Designing a minibinder against a Phage-Barnase-EndoU-ColicinE5/D-RelE like nuclease 2 domain-containing protein

The binder covers a mostly helical surface of this nuclease domain-containing protein, where aromatic side chains and a short loop lie among acidic residues.

Target sequence: MDVVKSKNDVSIRLTEERWFHVTEEHSEMAGYYFEVLETVEEPDAIYEGKAGECIAIREIEDGKNIVVVYRELSKEDGFVITAFLTKRKKQFERRRKIWKQ

Starting binder, 75 residues: NSARVKFRILRGFYRLAKSKGLLTKEKKEGFKKLFRQPPDITIDELIERLKEILGGYYDEEFEEIIKEALAEAAQ

Predicted structure:
Amino acid sequence: MDVVKSKNDVSIRLTEERWFHVTEEHSEMAGYYFEVLETVEEPDAIYEGKAGECIAIREIEDGKNIVVVYRELSKEDGFVITAFLTKRKKQFERRRKIWKQ
Amino acid sequence: NSARVKFRILRGFYRLAKSKGLLTKEKKEGFKKLFRQPPDITIDELIERLKEILGGYYDEEFEEIIKEALAEAAQ
């Protein structure tokens, strides 16, 4: 299990079981494990999800963005829910932005 | 299965190298590129490429990571 600090200084957990679940749902994420962790630590932006989750976005290549959805359960604990790649980061710009670089 | 063993070896090597202060920009990219080639790489080929990335820094601590990952897969 890896733990990284969010921009709110919350410890965000990513377990092996969760990772393989993510890659089953989003097979394009295979091989991007470390980039998921980096996106939580150093996002380009964070948006608020409909259920209050955090949506961190980071461009890793021209037109290729990692989206990491995570939840802060408390000031001390959170976890990665899912992750995927997108070329269309503008779909998130209608949401409340809770962080920008 | 072999995907989980390869994942545990790669992640373990990266974490240990990071804790030892060995992760240059070049070594980081080496680990990341290697992580992106899981379906056709064998465990033995993966280990060979990890040794190449580490060079003279490869030691018994790294070897222990391999032994632990293989032992867990045998359970």

The target's aromatic patch comprises Trp19, Phe20, Tyr32, Tyr33 and Phe34, with Gly31 in the loop and Asp2, Glu16, Glu35, Glu38 and Glu41 supplying negative charge. The binder meets it with its first two helices. All structures and binding effects here are computed predictions, not experimental measurements. Each trial makes replacements in the template, the best binder so far, and is compared with it.

Trial 1. What follows from changing arginine 15 to proline in the first helix? Prediction: The variant scores below the template. The binder's Arg15 forms a salt bridge with target Asp2, whereas proline makes no lasting contact. Binder Lys32 also leaves target Phe34, although Arg4 gains a salt bridge to target Glu17. Proline lacks a backbone amide hydrogen and may disturb the helix.

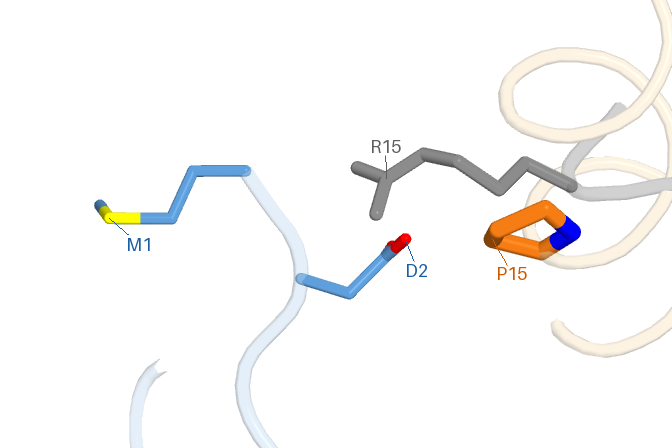
Arginine 15 to proline, with the old side chain in gray, the new one in orange, and target Met1 and Asp2 in blue. Only one of the repeated predictions is pictured each time, with dashes for its possible hydrogen bonds; a bond that most other predictions lack is treated as absent in the text.

Trial 2. How do phenylalanine 35 to tryptophan and arginine 36 to aspartate fare in the second helix? Prediction: The pair is strongly deleterious. In the template, Phe35 rests against target Gly31, Tyr33 and Phe34, while Arg36 pairs with target Glu35. The variant cannot be placed reliably. Either the bulkier ring or an acid facing another acid could be responsible.

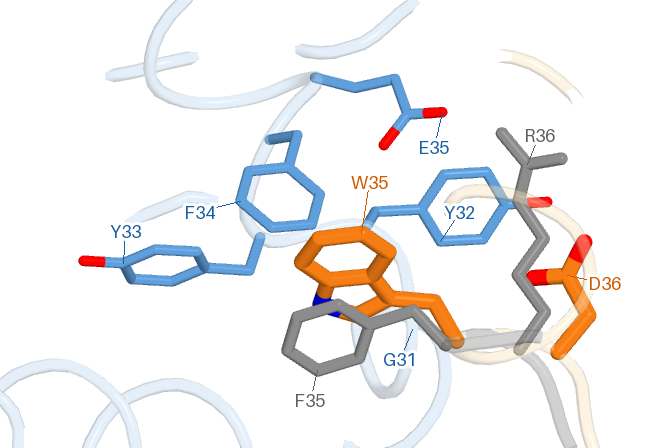
Phenylalanine 35 to tryptophan and arginine 36 to aspartate, overlaid on the template's pose beside target Gly31 through Glu35.

Trial 3. What does arginine 4 to glutamate do in the first helix? Prediction: It scores far below the template. Arginine forms a salt bridge with target Glu16 and lies against Phe20, but with glutamate no dependable binding arrangement emerges. Reversing the charge probably turns attraction into repulsion.

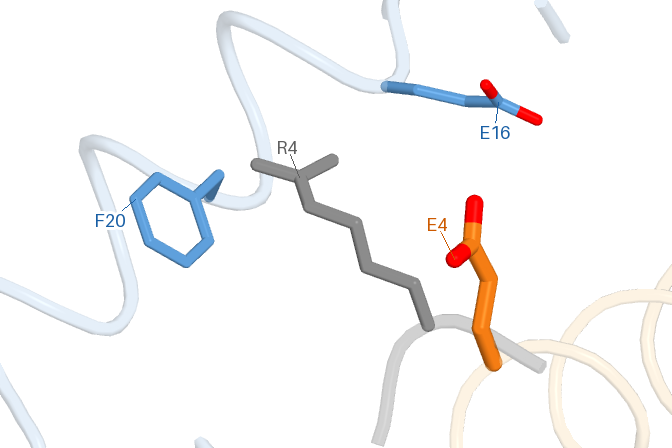
Arginine 4 to glutamate, near target Glu16 and Phe20.

Trial 4. What is the effect of phenylalanine 7 to glutamine with arginine 36 to leucine? Prediction: Together they are strongly deleterious. Phe7, in the binder's first helix, nestles among target Glu16, Trp19, Phe20 and Tyr33. The variant gives up both this ring and the charge that pairs with target Glu35, and its position becomes uncertain. The two losses cannot be weighed separately.

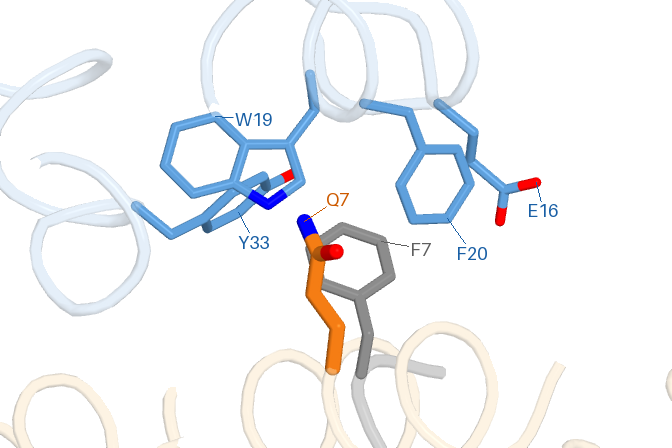
Phenylalanine 7 to glutamine, among target Glu16, Trp19, Phe20 and Tyr33.

Trial 5. Where do arginine 8 to threonine and lysine 32 to glycine leave the design? Prediction: It scores far below the template. The original side chains, one on each contacting helix, form salt bridges with target Glu16 and Glu38 respectively. The variant yields no trustworthy complex. Lost charge pairing may explain this, and flexible glycine may also loosen the second helix.

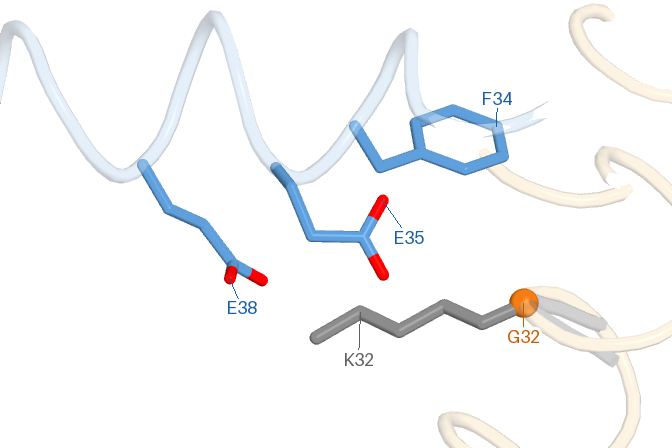
Lysine 32 to glycine, overlaid on the template's pose near target Phe34, Glu35 and Glu38.

Trial 6. What comes of phenylalanine 7 to serine plus tyrosine 14 to serine? Prediction: The combination is strongly deleterious. Both rings project from the first helix, Phe7 toward target Trp19, Phe20 and Tyr33, and Tyr14 toward target Phe34. Small polar serines probably leave this hydrophobic surface uncovered, though the variant's placement is too uncertain to show it.

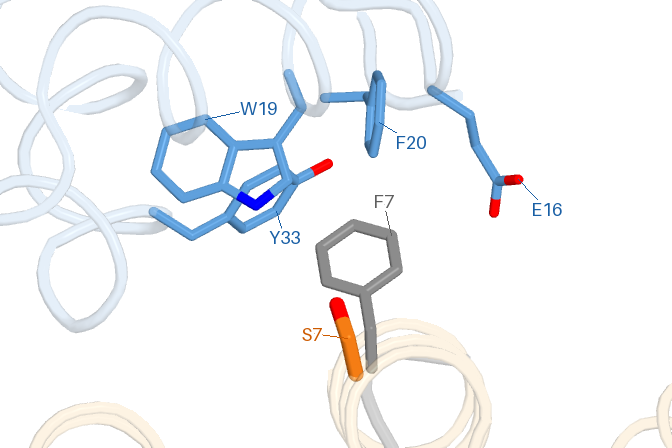
Phenylalanine 7 to serine, facing target Glu16, Trp19, Phe20 and Tyr33.

Trial 7. How do phenylalanine 35 to histidine and leucine 54 to isoleucine fare? Prediction: The variant scores far above the template and takes its place. Histidine touches target Gly31, Tyr33 and Phe34, as phenylalanine does, and position 54, in the third helix, has no persistent target contact with either side chain. Elsewhere, binder Arg11, Lys18 and Phe31 gain contacts with target Glu16, Glu41 and Phe34 respectively, while binder Arg4 and Phe7 lose some packing. The interface may settle differently, but neither replacement can take the credit alone.

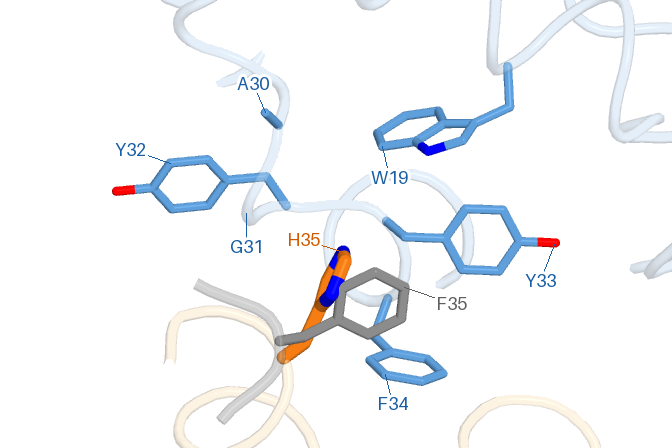
Phenylalanine 35 to histidine, beside target Trp19, Gly31, Tyr33 and Phe34.

Trial 8. What happens on changing histidine 35 to tyrosine? Prediction: The replacement is neutral, and the template keeps histidine. Tyrosine meets the same target residues, Gly31, Tyr33 and Phe34, although binder Phe7 and Arg11 give up some packing. The site appears to accept more than one kind of ring.

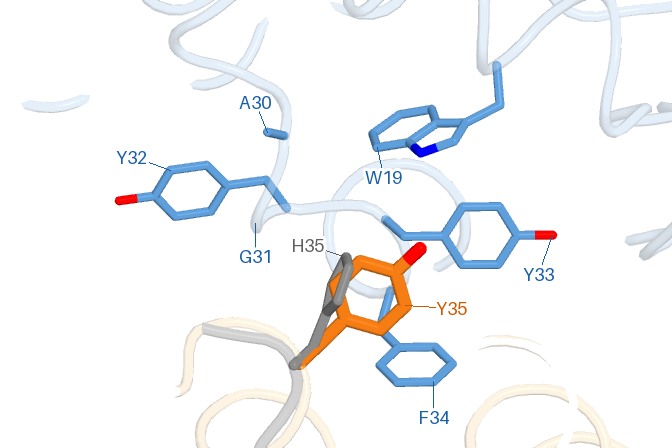
Histidine 35 to tyrosine, beside target Trp19, Gly31, Tyr33 and Phe34.

Trial 9. What does tyrosine 14 to histidine do? Prediction: It is beneficial, and this variant becomes the template. Either ring lies against target Phe34, but binder Phe7 now regains target Phe20, and binder Arg8 forms a salt bridge with target Glu16. The smaller ring may let the first helix sit more snugly.

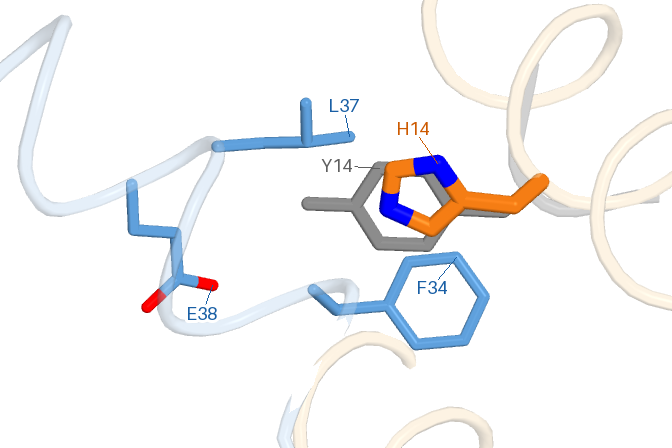
Tyrosine 14 to histidine, near target Phe34, Leu37 and Glu38.

Trial 10. How does histidine 35 to asparagine compare? Prediction: It scores far below the template. Asparagine trades packing on target Gly31, Tyr33 and Phe34 for contact with Trp19 and hydrogen bonds to Trp19 and the Gly31 backbone. The binder shifts, and its Arg4 and Arg8 lose their salt bridges to target Glu16. The new bonds seem a poor exchange.

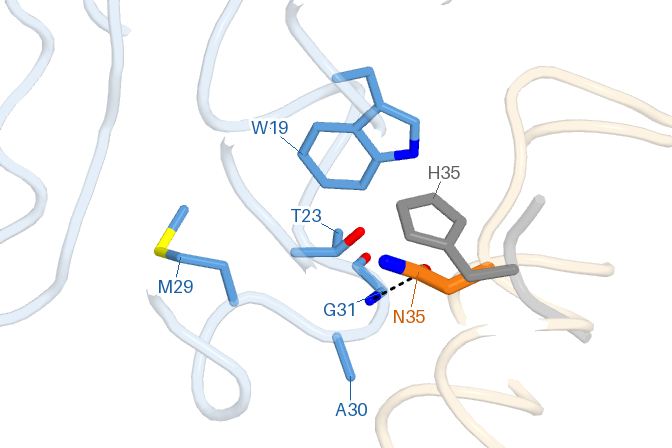
Histidine 35 to asparagine, with the template overlaid on the new pose near target Trp19, Thr23 and Gly31.

Trial 11. What follows from phenylalanine 7 to valine? Prediction: The effect is strongly deleterious. Phenylalanine reaches target Trp19, Phe20 and Tyr33, while the valine variant has no reliable placement. Valine is hydrophobic too, but probably too short to span these rings, and its branched shape suits helices less well.

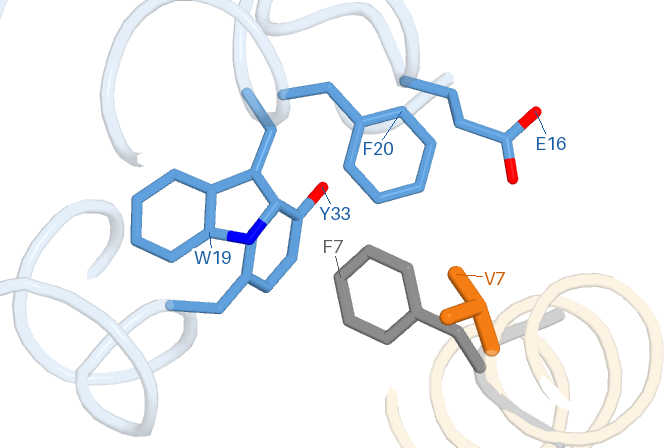
Phenylalanine 7 to valine, overlaid on the template's pose among target Trp19, Phe20 and Tyr33.

Trial 12. Where does arginine 15 to tyrosine leave the design? Prediction: It scores about level with the template, which is retained. Arginine bonds to target Asp2 and the Met1 backbone, whereas tyrosine only grazes Asp2. That salt bridge thus appears dispensable, suggesting that proline's cost in trial 1 comes from its effect on the helix.

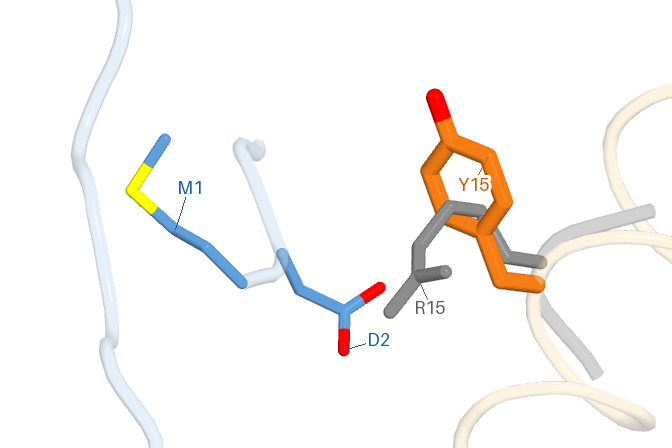
Arginine 15 to tyrosine, next to target Met1 and Asp2.

Trial 13. What is the effect of phenylalanine 7 to asparagine? Prediction: The replacement is deleterious. Asparagine keeps none of the ring's contacts with target Trp19, Phe20 and Tyr33, and binder Arg4 loses its salt bridge to target Glu16. Lost aromatic packing is the likely cause, though the contacts do not explain why asparagine costs less than valine.

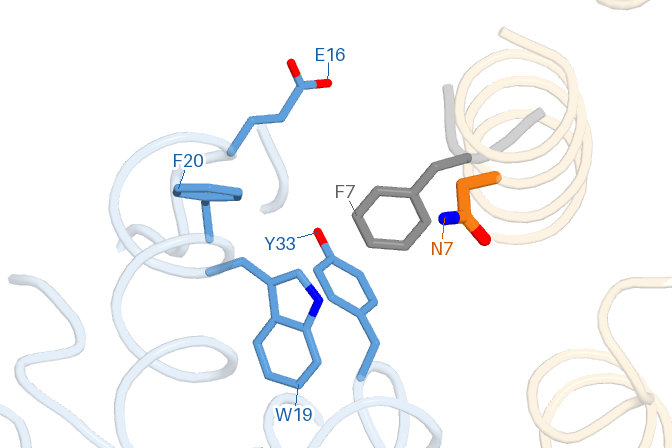
Phenylalanine 7 to asparagine, facing target Glu16, Trp19, Phe20 and Tyr33.

Trial 14. How does histidine 35 to threonine fare? Prediction: This variant scores below the template. Threonine hydrogen-bonds to the backbone of target Gly31 and still touches Phe34, but no longer reaches Tyr33. The added bond apparently cannot make up for the missing ring.

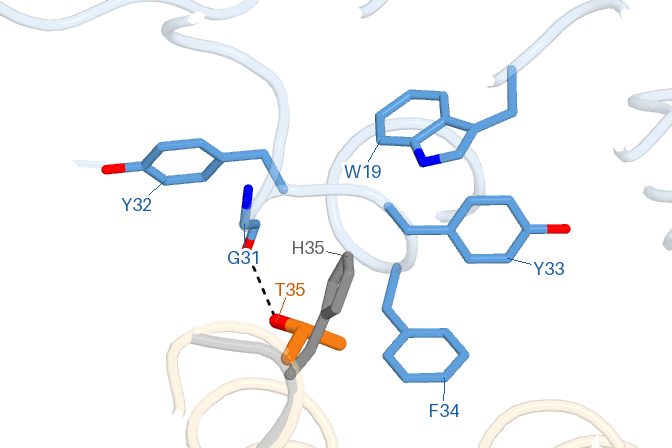
Histidine 35 to threonine, beside target Gly31, Tyr33 and Phe34.

Trial 15. What comes of arginine 11 to phenylalanine with arginine 15 to alanine, both in the first helix? Prediction: The pair is strongly deleterious. Binder Phe11 spreads across target Trp19, Tyr33 and Phe34 but forfeits arginine's salt bridge to Glu16, while binder Phe7 loses target Tyr33. Alanine only brushes target Met1 and Asp2. Trial 12 makes position 11 the likelier cause, although it is not tested alone.

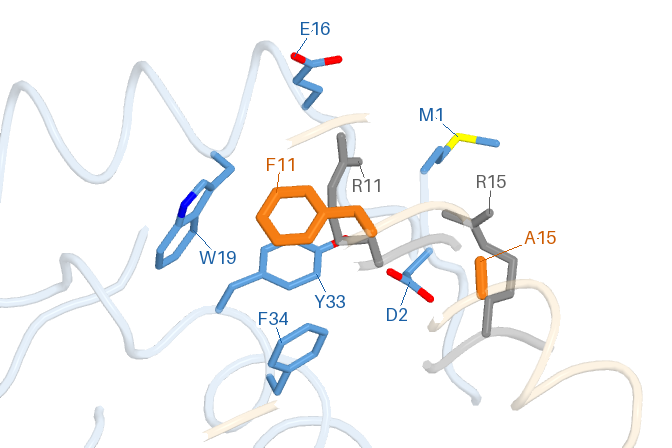
Arginine 11 to phenylalanine and arginine 15 to alanine, near target Asp2, Glu16, Trp19, Tyr33 and Phe34.

Trial 16. What do phenylalanine 31 to isoleucine and arginine 36 to isoleucine do in the second helix? Prediction: The design scores far below the template. Binder Phe31 leans on target Phe34, and binder Arg36 engages target Gly31, Tyr32 and Glu35. No convincing complex emerges with the isoleucines. They offer neither a flat ring nor a charged hydrogen-bond donor, and either absence could matter.

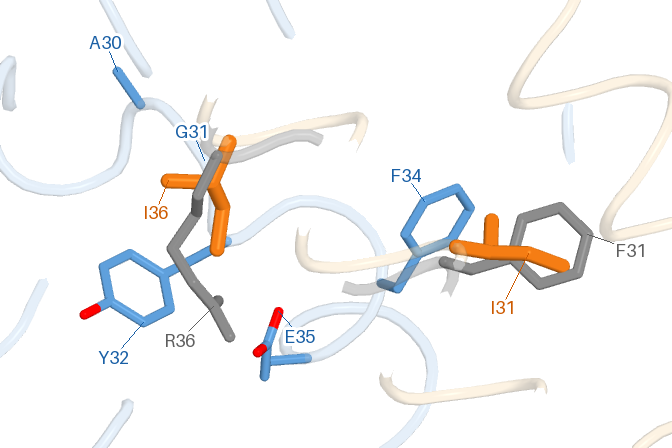
Phenylalanine 31 to isoleucine and arginine 36 to isoleucine, overlaid on the template's pose near target Gly31, Tyr32, Phe34 and Glu35.

Trial 17. What happens on changing histidine 35 to serine? Prediction: It is deleterious. Like threonine, serine bonds to the backbone of target Gly31 and keeps Phe34 while losing Tyr33. Binder Arg36 also loses its own hydrogen bond to that backbone. Again, a short side chain seems to fill the site poorly.

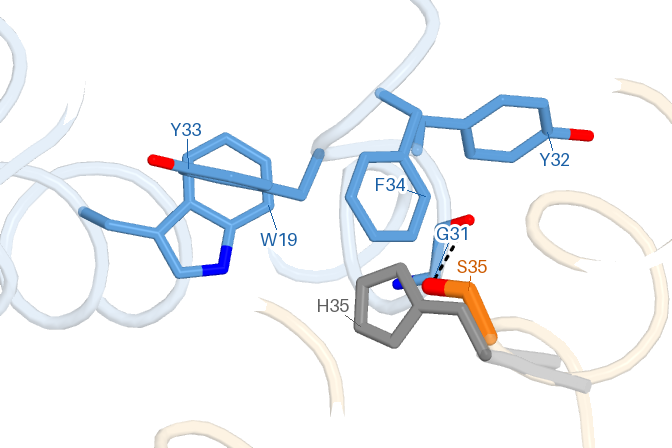
Histidine 35 to serine, beside target Gly31, Tyr33 and Phe34.

Trial 18. How does lysine 28 to asparagine, in the second helix, compare? Prediction: It scores far below the template. Lysine only skims target Glu38, whereas asparagine hydrogen-bonds to it, so the contacts do not explain the result. Less positive charge near an acidic surface, or a less stable helix, might contribute.

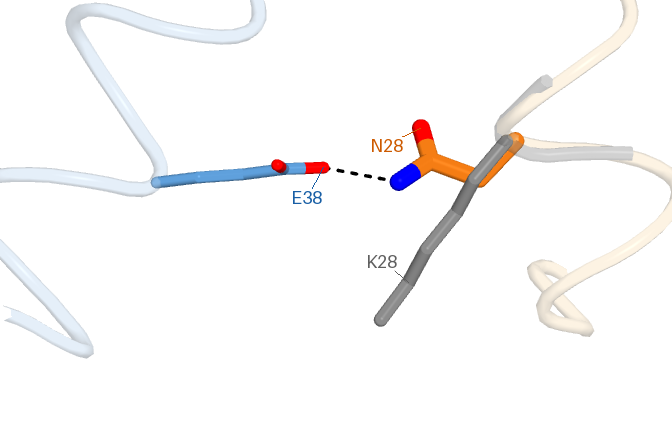
Lysine 28 to asparagine, next to target Glu38.

Trial 19. What follows from arginine 8 to tyrosine with histidine 35 to valine? Prediction: Together they are strongly deleterious. Tyrosine lies against target Glu16 and Phe20 without arginine's salt bridge, and valine misses target Tyr33. Binder Arg4 and Lys18 lose their salt bridges too, and Leu10 parts from target Phe34. The cost may come from either replacement or both.

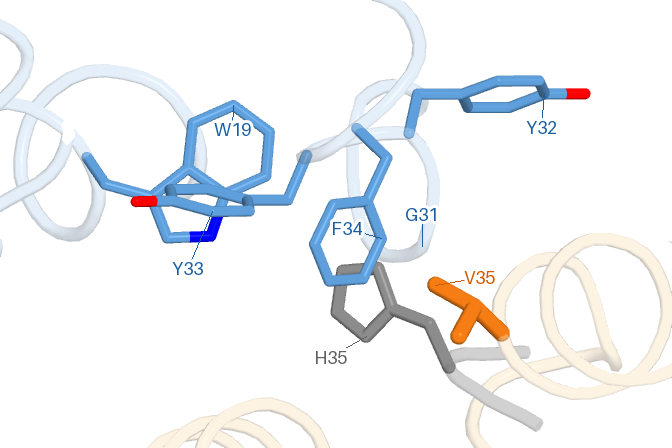
Histidine 35 to valine, beside target Gly31, Tyr33 and Phe34.

The best design is the template from trial 9, carrying tyrosine 14 to histidine, phenylalanine 35 to histidine and leucine 54 to isoleucine. It scores far above the starting binder, and its interface is predicted with confidence.

Final sequence: NSARVKFRILRGFHRLAKSKGLLTKEKKEGFKKLHRQPPDITIDELIERLKEIIGGYYDEEFEEIIKEALAEAAQ

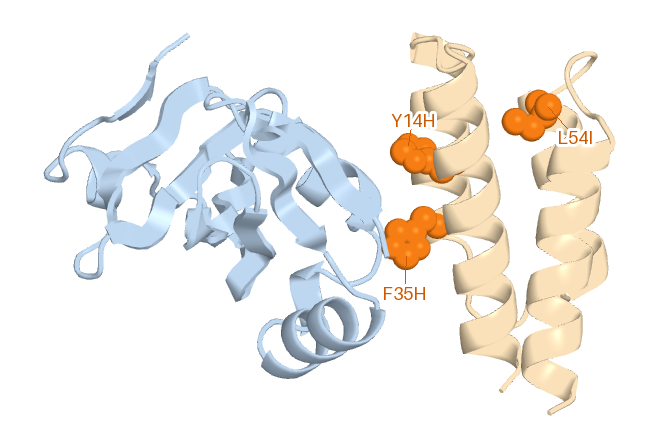
The final complex, with the target pale blue, the binder pale orange and the side chains that differ from the start as orange spheres.

Against this target, the predictions favor rings on the aromatic patch and positive charges around it. Binder position 7 prefers phenylalanine against target Trp19, Phe20 and Tyr33. Position 35 suits histidine or tyrosine, which reach target Tyr33, while histidine at 14 joins binder Leu10 and Phe31 around target Phe34. The favored charges are arginines at 4, 8 and 11 facing target Glu16, lysines at 28 and 32 near target Glu38, and arginine at 36 facing target Glu35, although of these only 4 and 28 are tested singly. Position 15 is more permissive and accepts tyrosine. The predictions argue against acids facing the target's glutamates, proline in the first helix, and small side chains at 7 or 35, even when they add a hydrogen bond.